User: The target is the PLC-beta PH domain-containing protein from Meloidogyne, possibly just one domain of it, and the binder is a 94-residue minibinder.
Target sequence: MTLKEKDHWSWRHKIGVPDVLLRGDLFDRYDEESSSIDFGCLLRVDEYGFFLVWEARGKEAGVLDLAQLWEARPTGGNIKDLRIVAELEQRAKLTQNVANLDPLDSRIVWLTYGQDLVIVNNLYFVAATSQIAKTWRESINEFFEDL
Starting binder sequence: SMSVEELVEELLEKLSEEYDEEDVEEVREKLEEVVENLDDGPEIARGRLFLAKLYRKVKNPEIKRAINKLKEALASLKPYKEWVEDIRRGRGGR

Structure prediction before any mutation:
Amino acid sequence: MTLKEKDHWSWRHKIGVPDVLLRGDLFDRYDEESSSIDFGCLLRVDEYGFFLVWEARGKEAGVLDLAQLWEARPTGGNIKDLRIVAELEQRAKLTQNVANLDPLDSRIVWLTYGQDLVIVNNLYFVAATSQIAKTWRESINEFFEDL
Amino acid sequence: SMSVEELVEELLEKLSEEYDEEDVEEVREKLEEVVENLDDGPEIARGRLFLAKLYRKVKNPEIKRAINKLKEALASLKPYKEWVEDIRRGRGGR
């Protein structure tokens, strides 16, 4: 029995991508440059662990090459734009039926990336809960350390 | 501009000035695999991730710059660009 050894799909290995990153979750993405929010982005890592991908309705997928990732900041973020904060908090009220919402800052996954430490870029993904955000920060950093 | 192969050798030469031969040969083996598979987007992406890990381990700015040159040269290759675009349009956007 002879198989074609050059089919790289048959040689793929799961390179330790945590299951939570593969399945993905819904985040609201704050775009600092345009001062806008993409609500309900499906955020995930591809099965090979090369790219962080987010899909907002009506837009092409956003893609970050994980070779450019520096870290998921180990704590939450802080969005200074009060209009954006108000929109994100209103979104949470409309989509969640809970007596107490987790604080916005604790629900932010703040990623830094770039070619070198001189130019640092930010991605902000707002989770539904602080536990989701914590799991994502930890999973991304754990995965990157194992590369 | 320098070829991927030339950038690999530049990086290895700079590494050899600070690191033991054994460490440099480990890097050479990984990069030679990348160079032999420059027509395969996933293999290029794997090489770029290895270089990102190496970037964090080294401290010398000249070595860091050589790593980044190579990472960018790999990212400019057509098979890699096509792989990224496939993710944007076919596998990641729907």
Nothing here is measured: the structures are modelled, and each change in binding reflects how a structure prediction model scores that variant's interface. Take Gly93→Arg first, in the loop at the binder's C-terminal end. What does it do?

Reply: Predicted affinity stays about where it was, so the starting design remains the parent. Gly93 has no steady contact with the target. Arg93 comes only marginally near the target's Arg44 and Glu47, one positive and one negative. A side chain that finds no firm partner probably adds little, which fits the flat result.

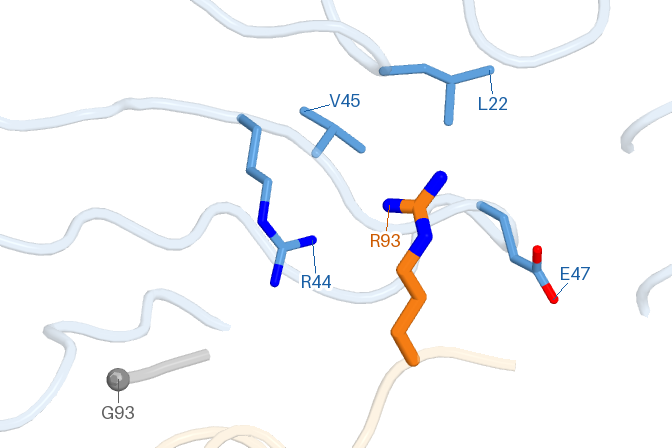
Close-up of Gly93→Arg, with the old residue gray, the new side chain orange and the target's Leu22, Arg44, Val45 and Glu47 blue. In every panel, a dashed line is a polar contact in that particular model; a bond that most other predictions lack is treated as absent in the text.

User: Now helix 3, and the edit Arg56→Phe. What is Arg56 doing, and does Phe serve there?

Reply: The edit is computed to be strongly unfavorable, and the parent is kept. In the parent, the Arg56 side chain hydrogen-bonds to the backbone of the target's Leu69 and Trp70, lies against Phe144 and forms a salt bridge with Glu145. Phe could offer ring contacts but neither the charge nor the hydrogen bonds, a likely part of the problem. The model finds no reliable placement for this mutant, so its new contacts can't be read.

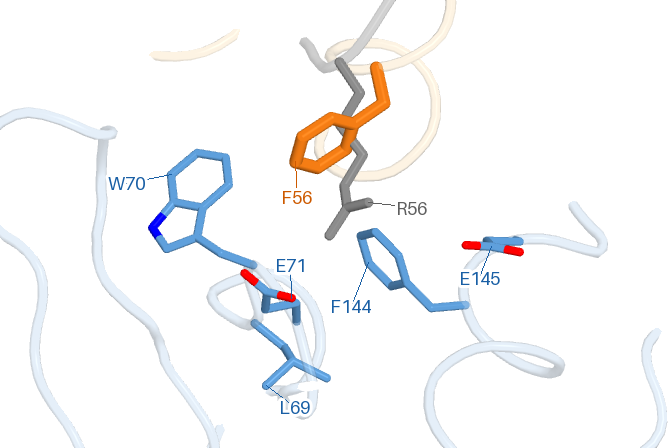
Close-up of Arg56→Phe with the target's Leu69, Trp70, Glu71, Phe144 and Glu145.

User: Also on helix 3, Ala52 touches the target's Ala67. What about Ala52→Ile?

Reply: The modelled interface deteriorates badly, and Ala52 stays. Two small alanines meet here in the parent, one from each protein. Ile is much bulkier, so crowding is a reasonable suspicion, but the prediction is too uncertain to show where the side chain would go.

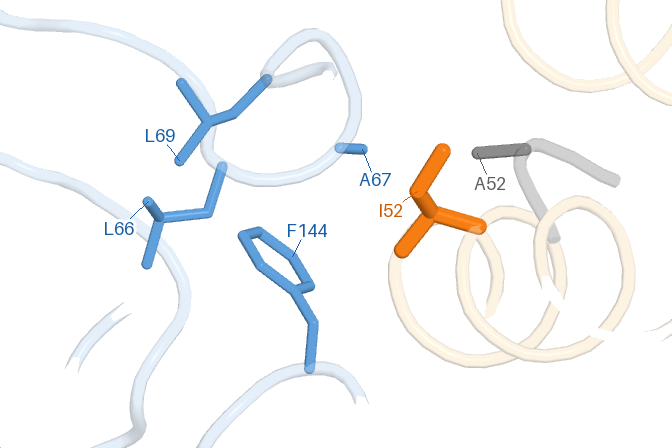
Close-up of Ala52→Ile with the target's Leu66, Ala67, Leu69 and Phe144.

User: And a charged side chain at the same position, Ala52→Glu?

Reply: Predicted affinity falls, though less steeply than with Ile, and the parent is unchanged. Glu gives up the small nonpolar contact with the target's Ala67 and brings both size and a negative charge. Since Ile also fails here, size may be the shared fault. Again the model doesn't commit to a binding arrangement, so that remains a guess.

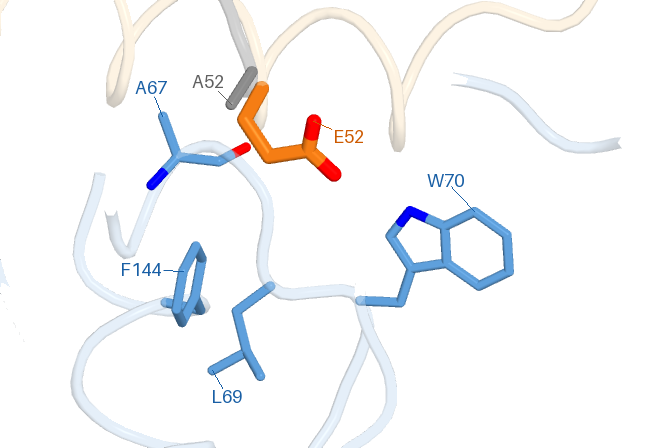
Close-up of Ala52→Glu with the target's Ala67, Leu69, Trp70 and Phe144.

User: Back to the C-terminal loop, for Gly92→Arg. Does a long, positive side chain find anything there?

Reply: The calculation sees no real difference, and the parent carries on without the edit. Gly92 only grazes the target's Glu55 and Ala61, and Arg92 makes no lasting contact of its own. Nearby, the backbone of the binder's Arg88 gains a hydrogen bond with the backbone of the target's Ala61. That gain evidently isn't enough to move the prediction.

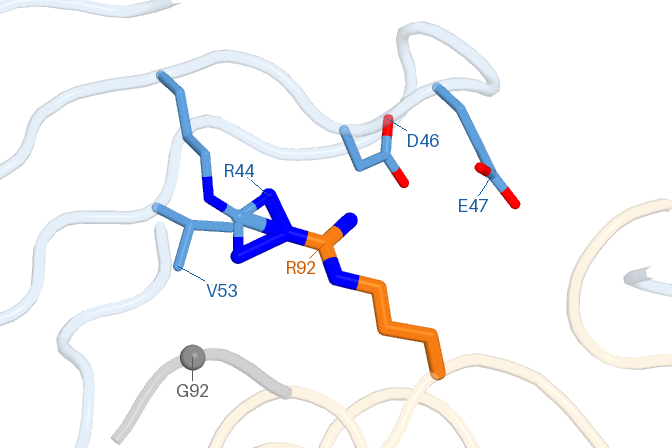
Close-up of Gly92→Arg with the target's Arg44, Asp46, Glu47 and Val53.

User: On helix 5, Trp83 lies against the target's Tyr48 and Phe51. What happens with Trp83→Tyr?

Reply: This edit is strongly favored by the calculation, and the mutant becomes the new parent. Tyr83 keeps the contact with the target's Phe51 and exchanges Tyr48 for Phe50. One helical turn on, the binder's Ile87 also picks up the target's Val63. Tyr is still aromatic but smaller than Trp, so it may simply fit better between the two phenylalanines.

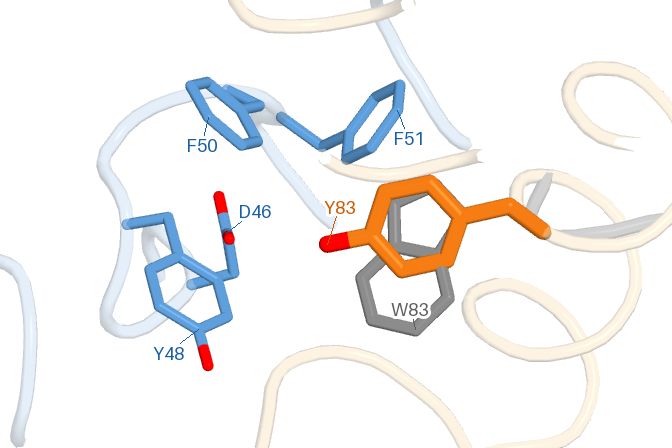
Close-up of Trp83→Tyr with the target's Asp46, Tyr48, Phe50 and Phe51.

User: With Tyr83 in the parent, consider the reverse kind of swap on helix 3: Tyr55→Trp.

Reply: Predicted affinity hardly moves, and Tyr55 is retained. Both side chains rest on the target's Trp70, one aromatic replacing another. The binder's Lys53 gains a contact with the target's Phe143, with no visible benefit. Because the main contact is preserved, a neutral result is unsurprising.

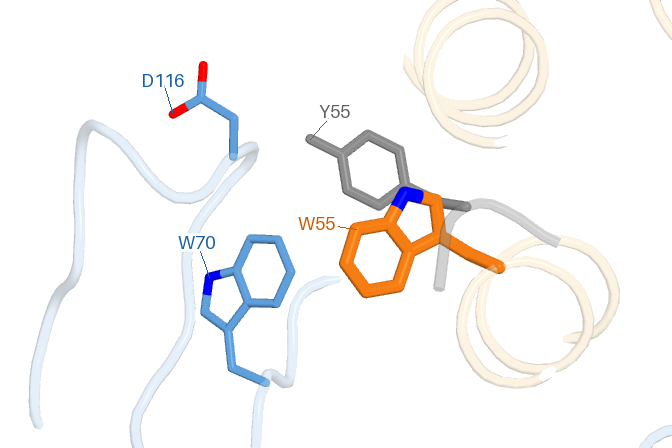
Close-up of Tyr55→Trp with the target's Trp70 and Asp116.

User: Position 56 again, this time cut down to a stub: Arg56→Ala.

Reply: It comes out roughly level with the parent, which keeps its Arg. In this parent, the Arg56 side chain hydrogen-bonds to the backbone of the target's Leu69 and Trp70, and Ala56 reaches nothing steadily. Those hydrogen bonds therefore seem to contribute little to the prediction in this background. It also suggests that losing them is not the whole story behind the Phe mutant.

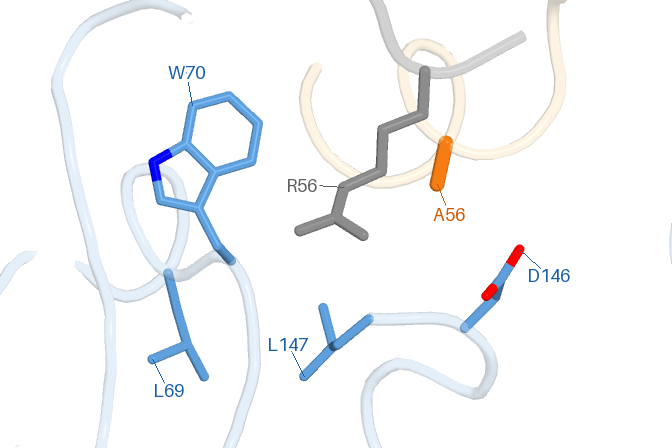
Close-up of Arg56→Ala with the target's Leu69, Trp70, Asp146 and Leu147.

User: Tyr19 sits in the loop before helix 2 and touches the target's Trp9. What does Tyr19→Gln do?

Reply: The computed interface is essentially unchanged, so the edit is not carried forward. Gln19 loses the aromatic contact with the target's Trp9 and makes no steady one in its place. That contact at the rim is apparently worth little in this parent.

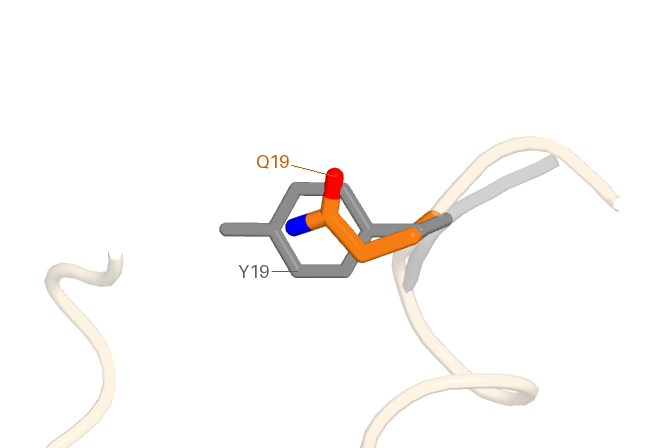
Close-up of Tyr19→Gln, with no target residue near enough to be drawn.

User: On helix 4, Glu72 hydrogen-bonds with the target's Gln115. How does Glu72→Gln fare?

Reply: The modelled interface improves, and this mutant, with Tyr83 and Gln72 together, becomes the parent. The local contacts don't explain it: Gln72 loses the hydrogen bond and only brushes the target's Gln115. The gains lie elsewhere. The binder's Asp23 hydrogen-bonds with the target's Trp11, Val27 lies against that same Trp11, and Lys53 reaches Phe143. Removing a negative charge may help the whole binder settle, but that is only an inference.

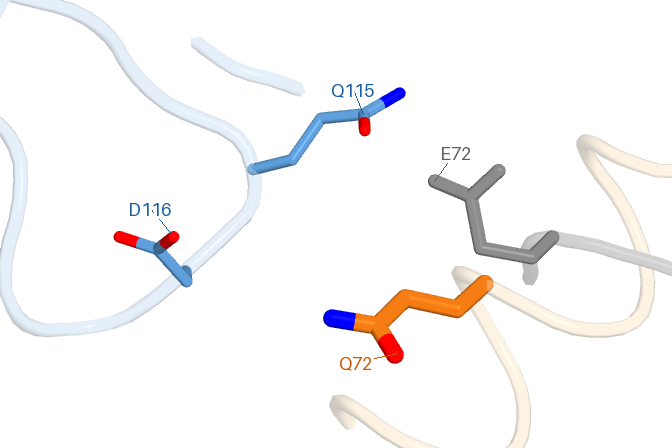
Close-up of Glu72→Gln with the target's Gln115 and Asp116.

User: The parent has changed twice since Gly93→Arg was examined. What does that edit do now?

Reply: This time it is computed to be unfavorable, and Gly93 stays. Arg93 forms a salt bridge with the target's Glu55 and touches Val53, but it also sits near the target's Arg44, where like charges should repel. Elsewhere, Val27 gains Trp9, while Asp23 loses its hydrogen bond to Trp11, Lys53 loses Phe144, and Lys57 loses a hydrogen bond to the backbone of Glu145. The new salt bridge may not repay those losses.

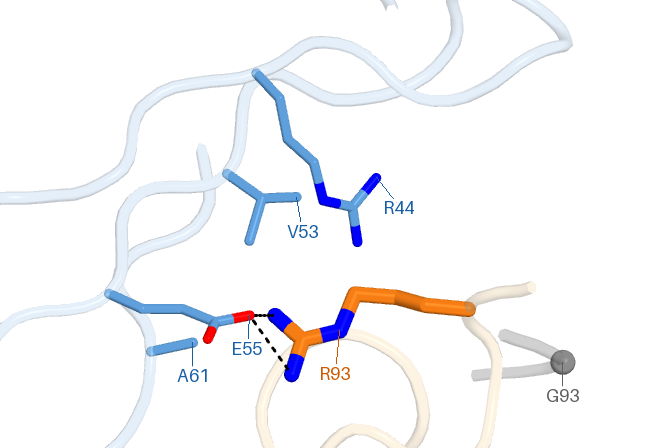
Close-up of Gly93→Arg in the later parent, with the target's Arg44, Val53, Glu55 and Ala61.

User: And Arg56→Leu, in this same parent?

Reply: Predicted affinity drops sharply, and the parent stands. Arg56 here hydrogen-bonds to the backbone of the target's Leu69 and Trp70 and lies against Phe144. Leu can offer only nonpolar contact, and a bulky greasy side chain seems ill suited to this spot, as with Phe. No trustworthy arrangement emerges to show the details.

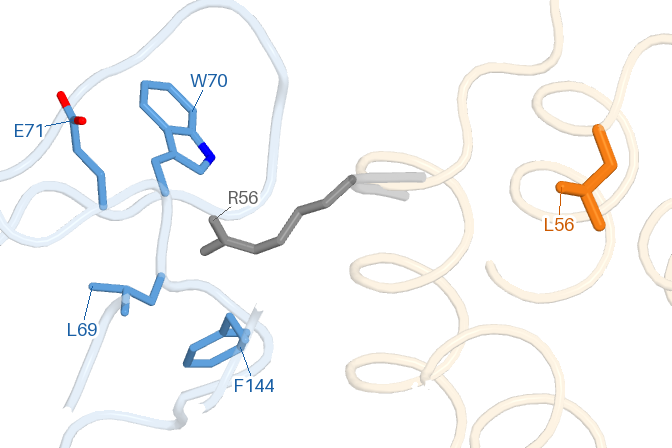
Close-up of Arg56→Leu with the target's Leu69, Trp70, Glu71 and Phe144.

User: Tyr80, on helix 5, hydrogen-bonds with the target's Asp65. Arg would carry the opposite charge to that Asp. What of Tyr80→Arg?

Reply: It is heavily disfavored by the calculation, and Tyr80 remains. Arg80 does form a salt bridge with the target's Asp65, but the binder shifts on the target. Glu33 and Arg46 now touch Trp11 and Leu49 gains Leu66, while Tyr19 and Asp23 leave Trp9 and Asp23 loses its hydrogen bond to Trp11. One stronger-looking charge pair evidently doesn't make up for the altered arrangement.

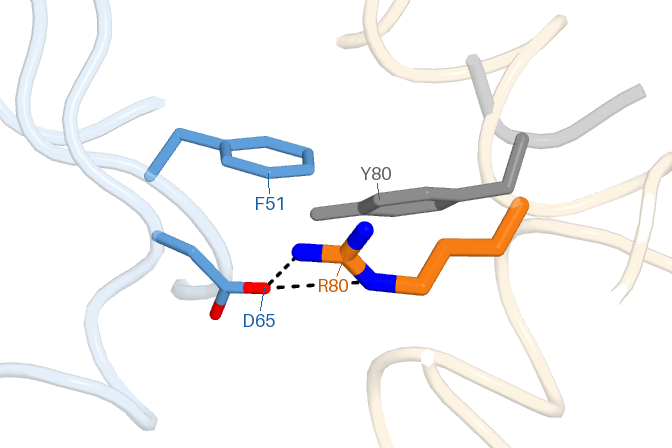
Close-up of Tyr80→Arg with the target's Phe51 and Asp65.

User: Does position 83 still prefer Tyr in this parent? Try Tyr83→Trp.

Reply: The modelled interface deteriorates greatly, so Tyr83 is kept. Trp83 holds on to the target's Phe51 but loses Phe50, and the binder shifts. Asp23 loses its hydrogen bond to Trp11, Arg48 its contact with Ala67, and Leu49 its contact with Phe143. The larger ring system probably fits less well here, which agrees with the earlier swap in the other direction.

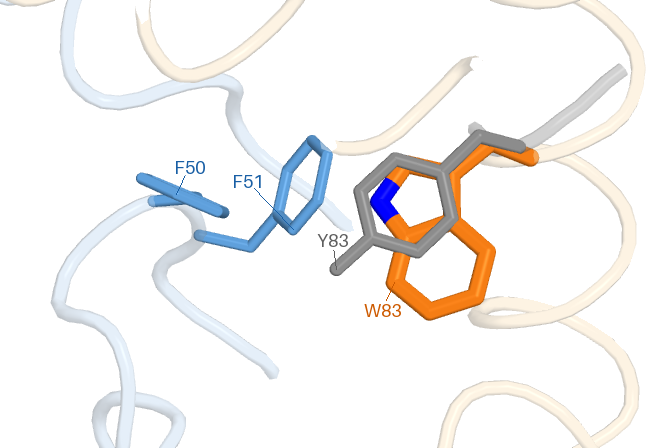
Close-up of Tyr83→Trp with the target's Phe50 and Phe51.

User: Leu54, on helix 3, lies against the target's Trp9. What about the similar-sized Leu54→Met?

Reply: Predicted affinity falls, and Leu54 stays. Met54 still touches the target's Trp9, so the direct contact doesn't account for the loss. The binder does shift, costing Asp23's hydrogen bond to Trp11 and Lys57's to the backbone of Glu145. Met is more flexible than Leu, which may hold the helix less firmly in place.

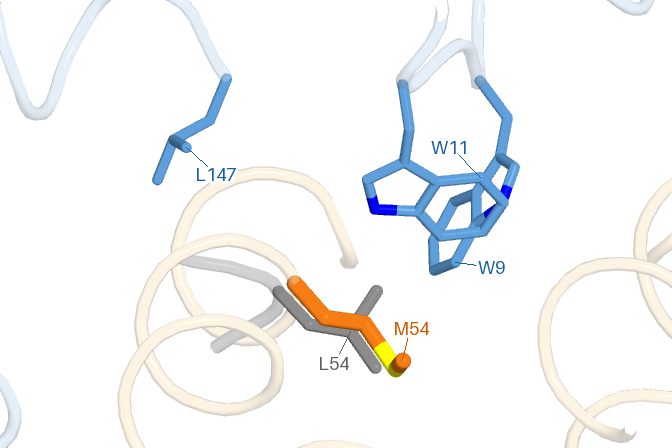
Close-up of Leu54→Met with the target's Trp9, Trp11 and Leu147.

User: Position 56 once more, with a smaller nonpolar side chain: Arg56→Val.

Reply: This too is computed to be highly unfavorable, and Arg56 is retained. Val has none of arginine's hydrogen-bonding ability toward the backbone of the target's Leu69 and Trp70. Phe, Leu and Val thus share a nonpolar character that this site seems to reject. As with the other two, the model gives no dependable position from which to read new contacts.

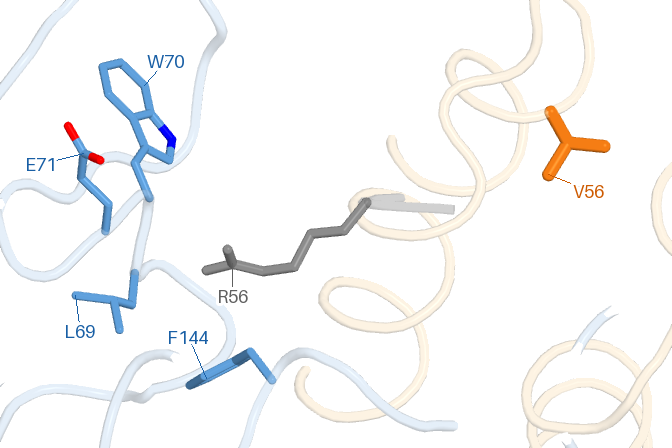
Close-up of Arg56→Val with the target's Leu69, Trp70, Glu71 and Phe144.

User: Then a small side chain that is polar, Arg56→Thr?

Reply: Predicted affinity falls, though not as far as with Val, and the parent holds. Thr56 is probably too short to replace Arg's contacts, and it reaches nothing steadily. Asp23's hydrogen bond to the target's Trp11, Val27's contact with Trp11 and Arg48's with Ala67 also disappear. Ala was neutral at this position in the earlier parent, so the cost of losing Arg may depend on the rest of the design.

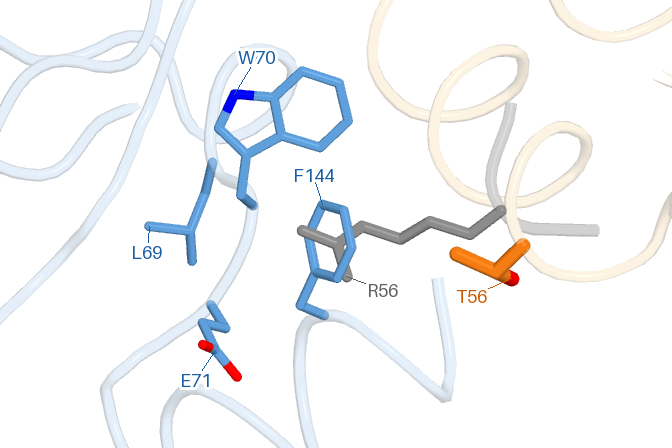
Close-up of Arg56→Thr with the target's Leu69, Trp70, Glu71 and Phe144.

User: Which design comes out best overall?

Reply: The parent carrying Trp83→Tyr + Glu72→Gln does, and its predicted affinity is far above that of the starting design.
Best design sequence: SMSVEELVEELLEKLSEEYDEEDVEEVREKLEEVVENLDDGPEIARGRLFLAKLYRKVKNPEIKRAINKLKQALASLKPYKEYVEDIRRGRGGR

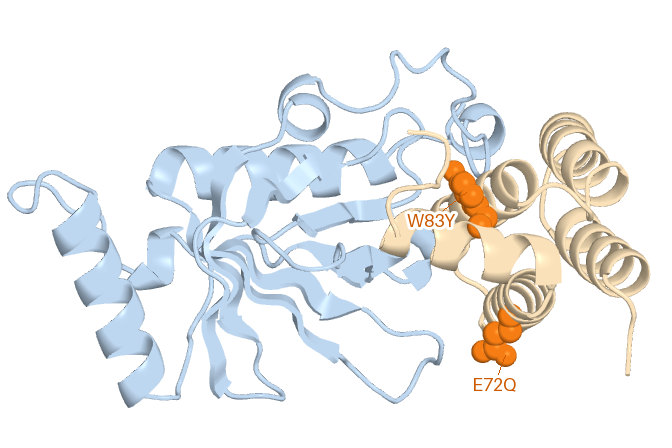
The whole complex, with the target pale blue, the binder pale orange and the side chains that differ from the start shown as orange spheres.

User: What, then, does this target want from a binder?

Reply: The predictions favor a largely aromatic and nonpolar contact surface, with polar groups at particular points. On helix 5, position 83 wants Tyr against the target's Phe50 and Phe51; Trp is disfavored in both directions of the swap. Tyr80 is best left beside Asp65, since Arg does much worse despite its salt bridge.

On helix 3, position 52 wants a small side chain beside the target's Ala67, so avoid Ile and Glu. Leu54 is preferred to Met against Trp9. At position 56, Arg is the safest choice: Phe, Leu and Val are strongly disfavored, Thr less so, and Ala was neutral, though only in an earlier parent. Lys53, Leu49 and Arg48 also make many of the modelled contacts, with Phe143, Phe144 and Asp65 among their partners, but no edit tests them.

On helix 4, Gln is favored over Glu at position 72, for reasons the local contacts leave open. Asp23 and Val27 on helix 2 meet Trp11 in the best design, and those contacts often vanish in weaker mutants; whether they cause the difference is unknown. Positions 19 and 55 tolerated the one edit each received. In the C-terminal loop, added Arg brings no predicted gain, and at position 93 it becomes a liability in the later parent, near the target's Arg44.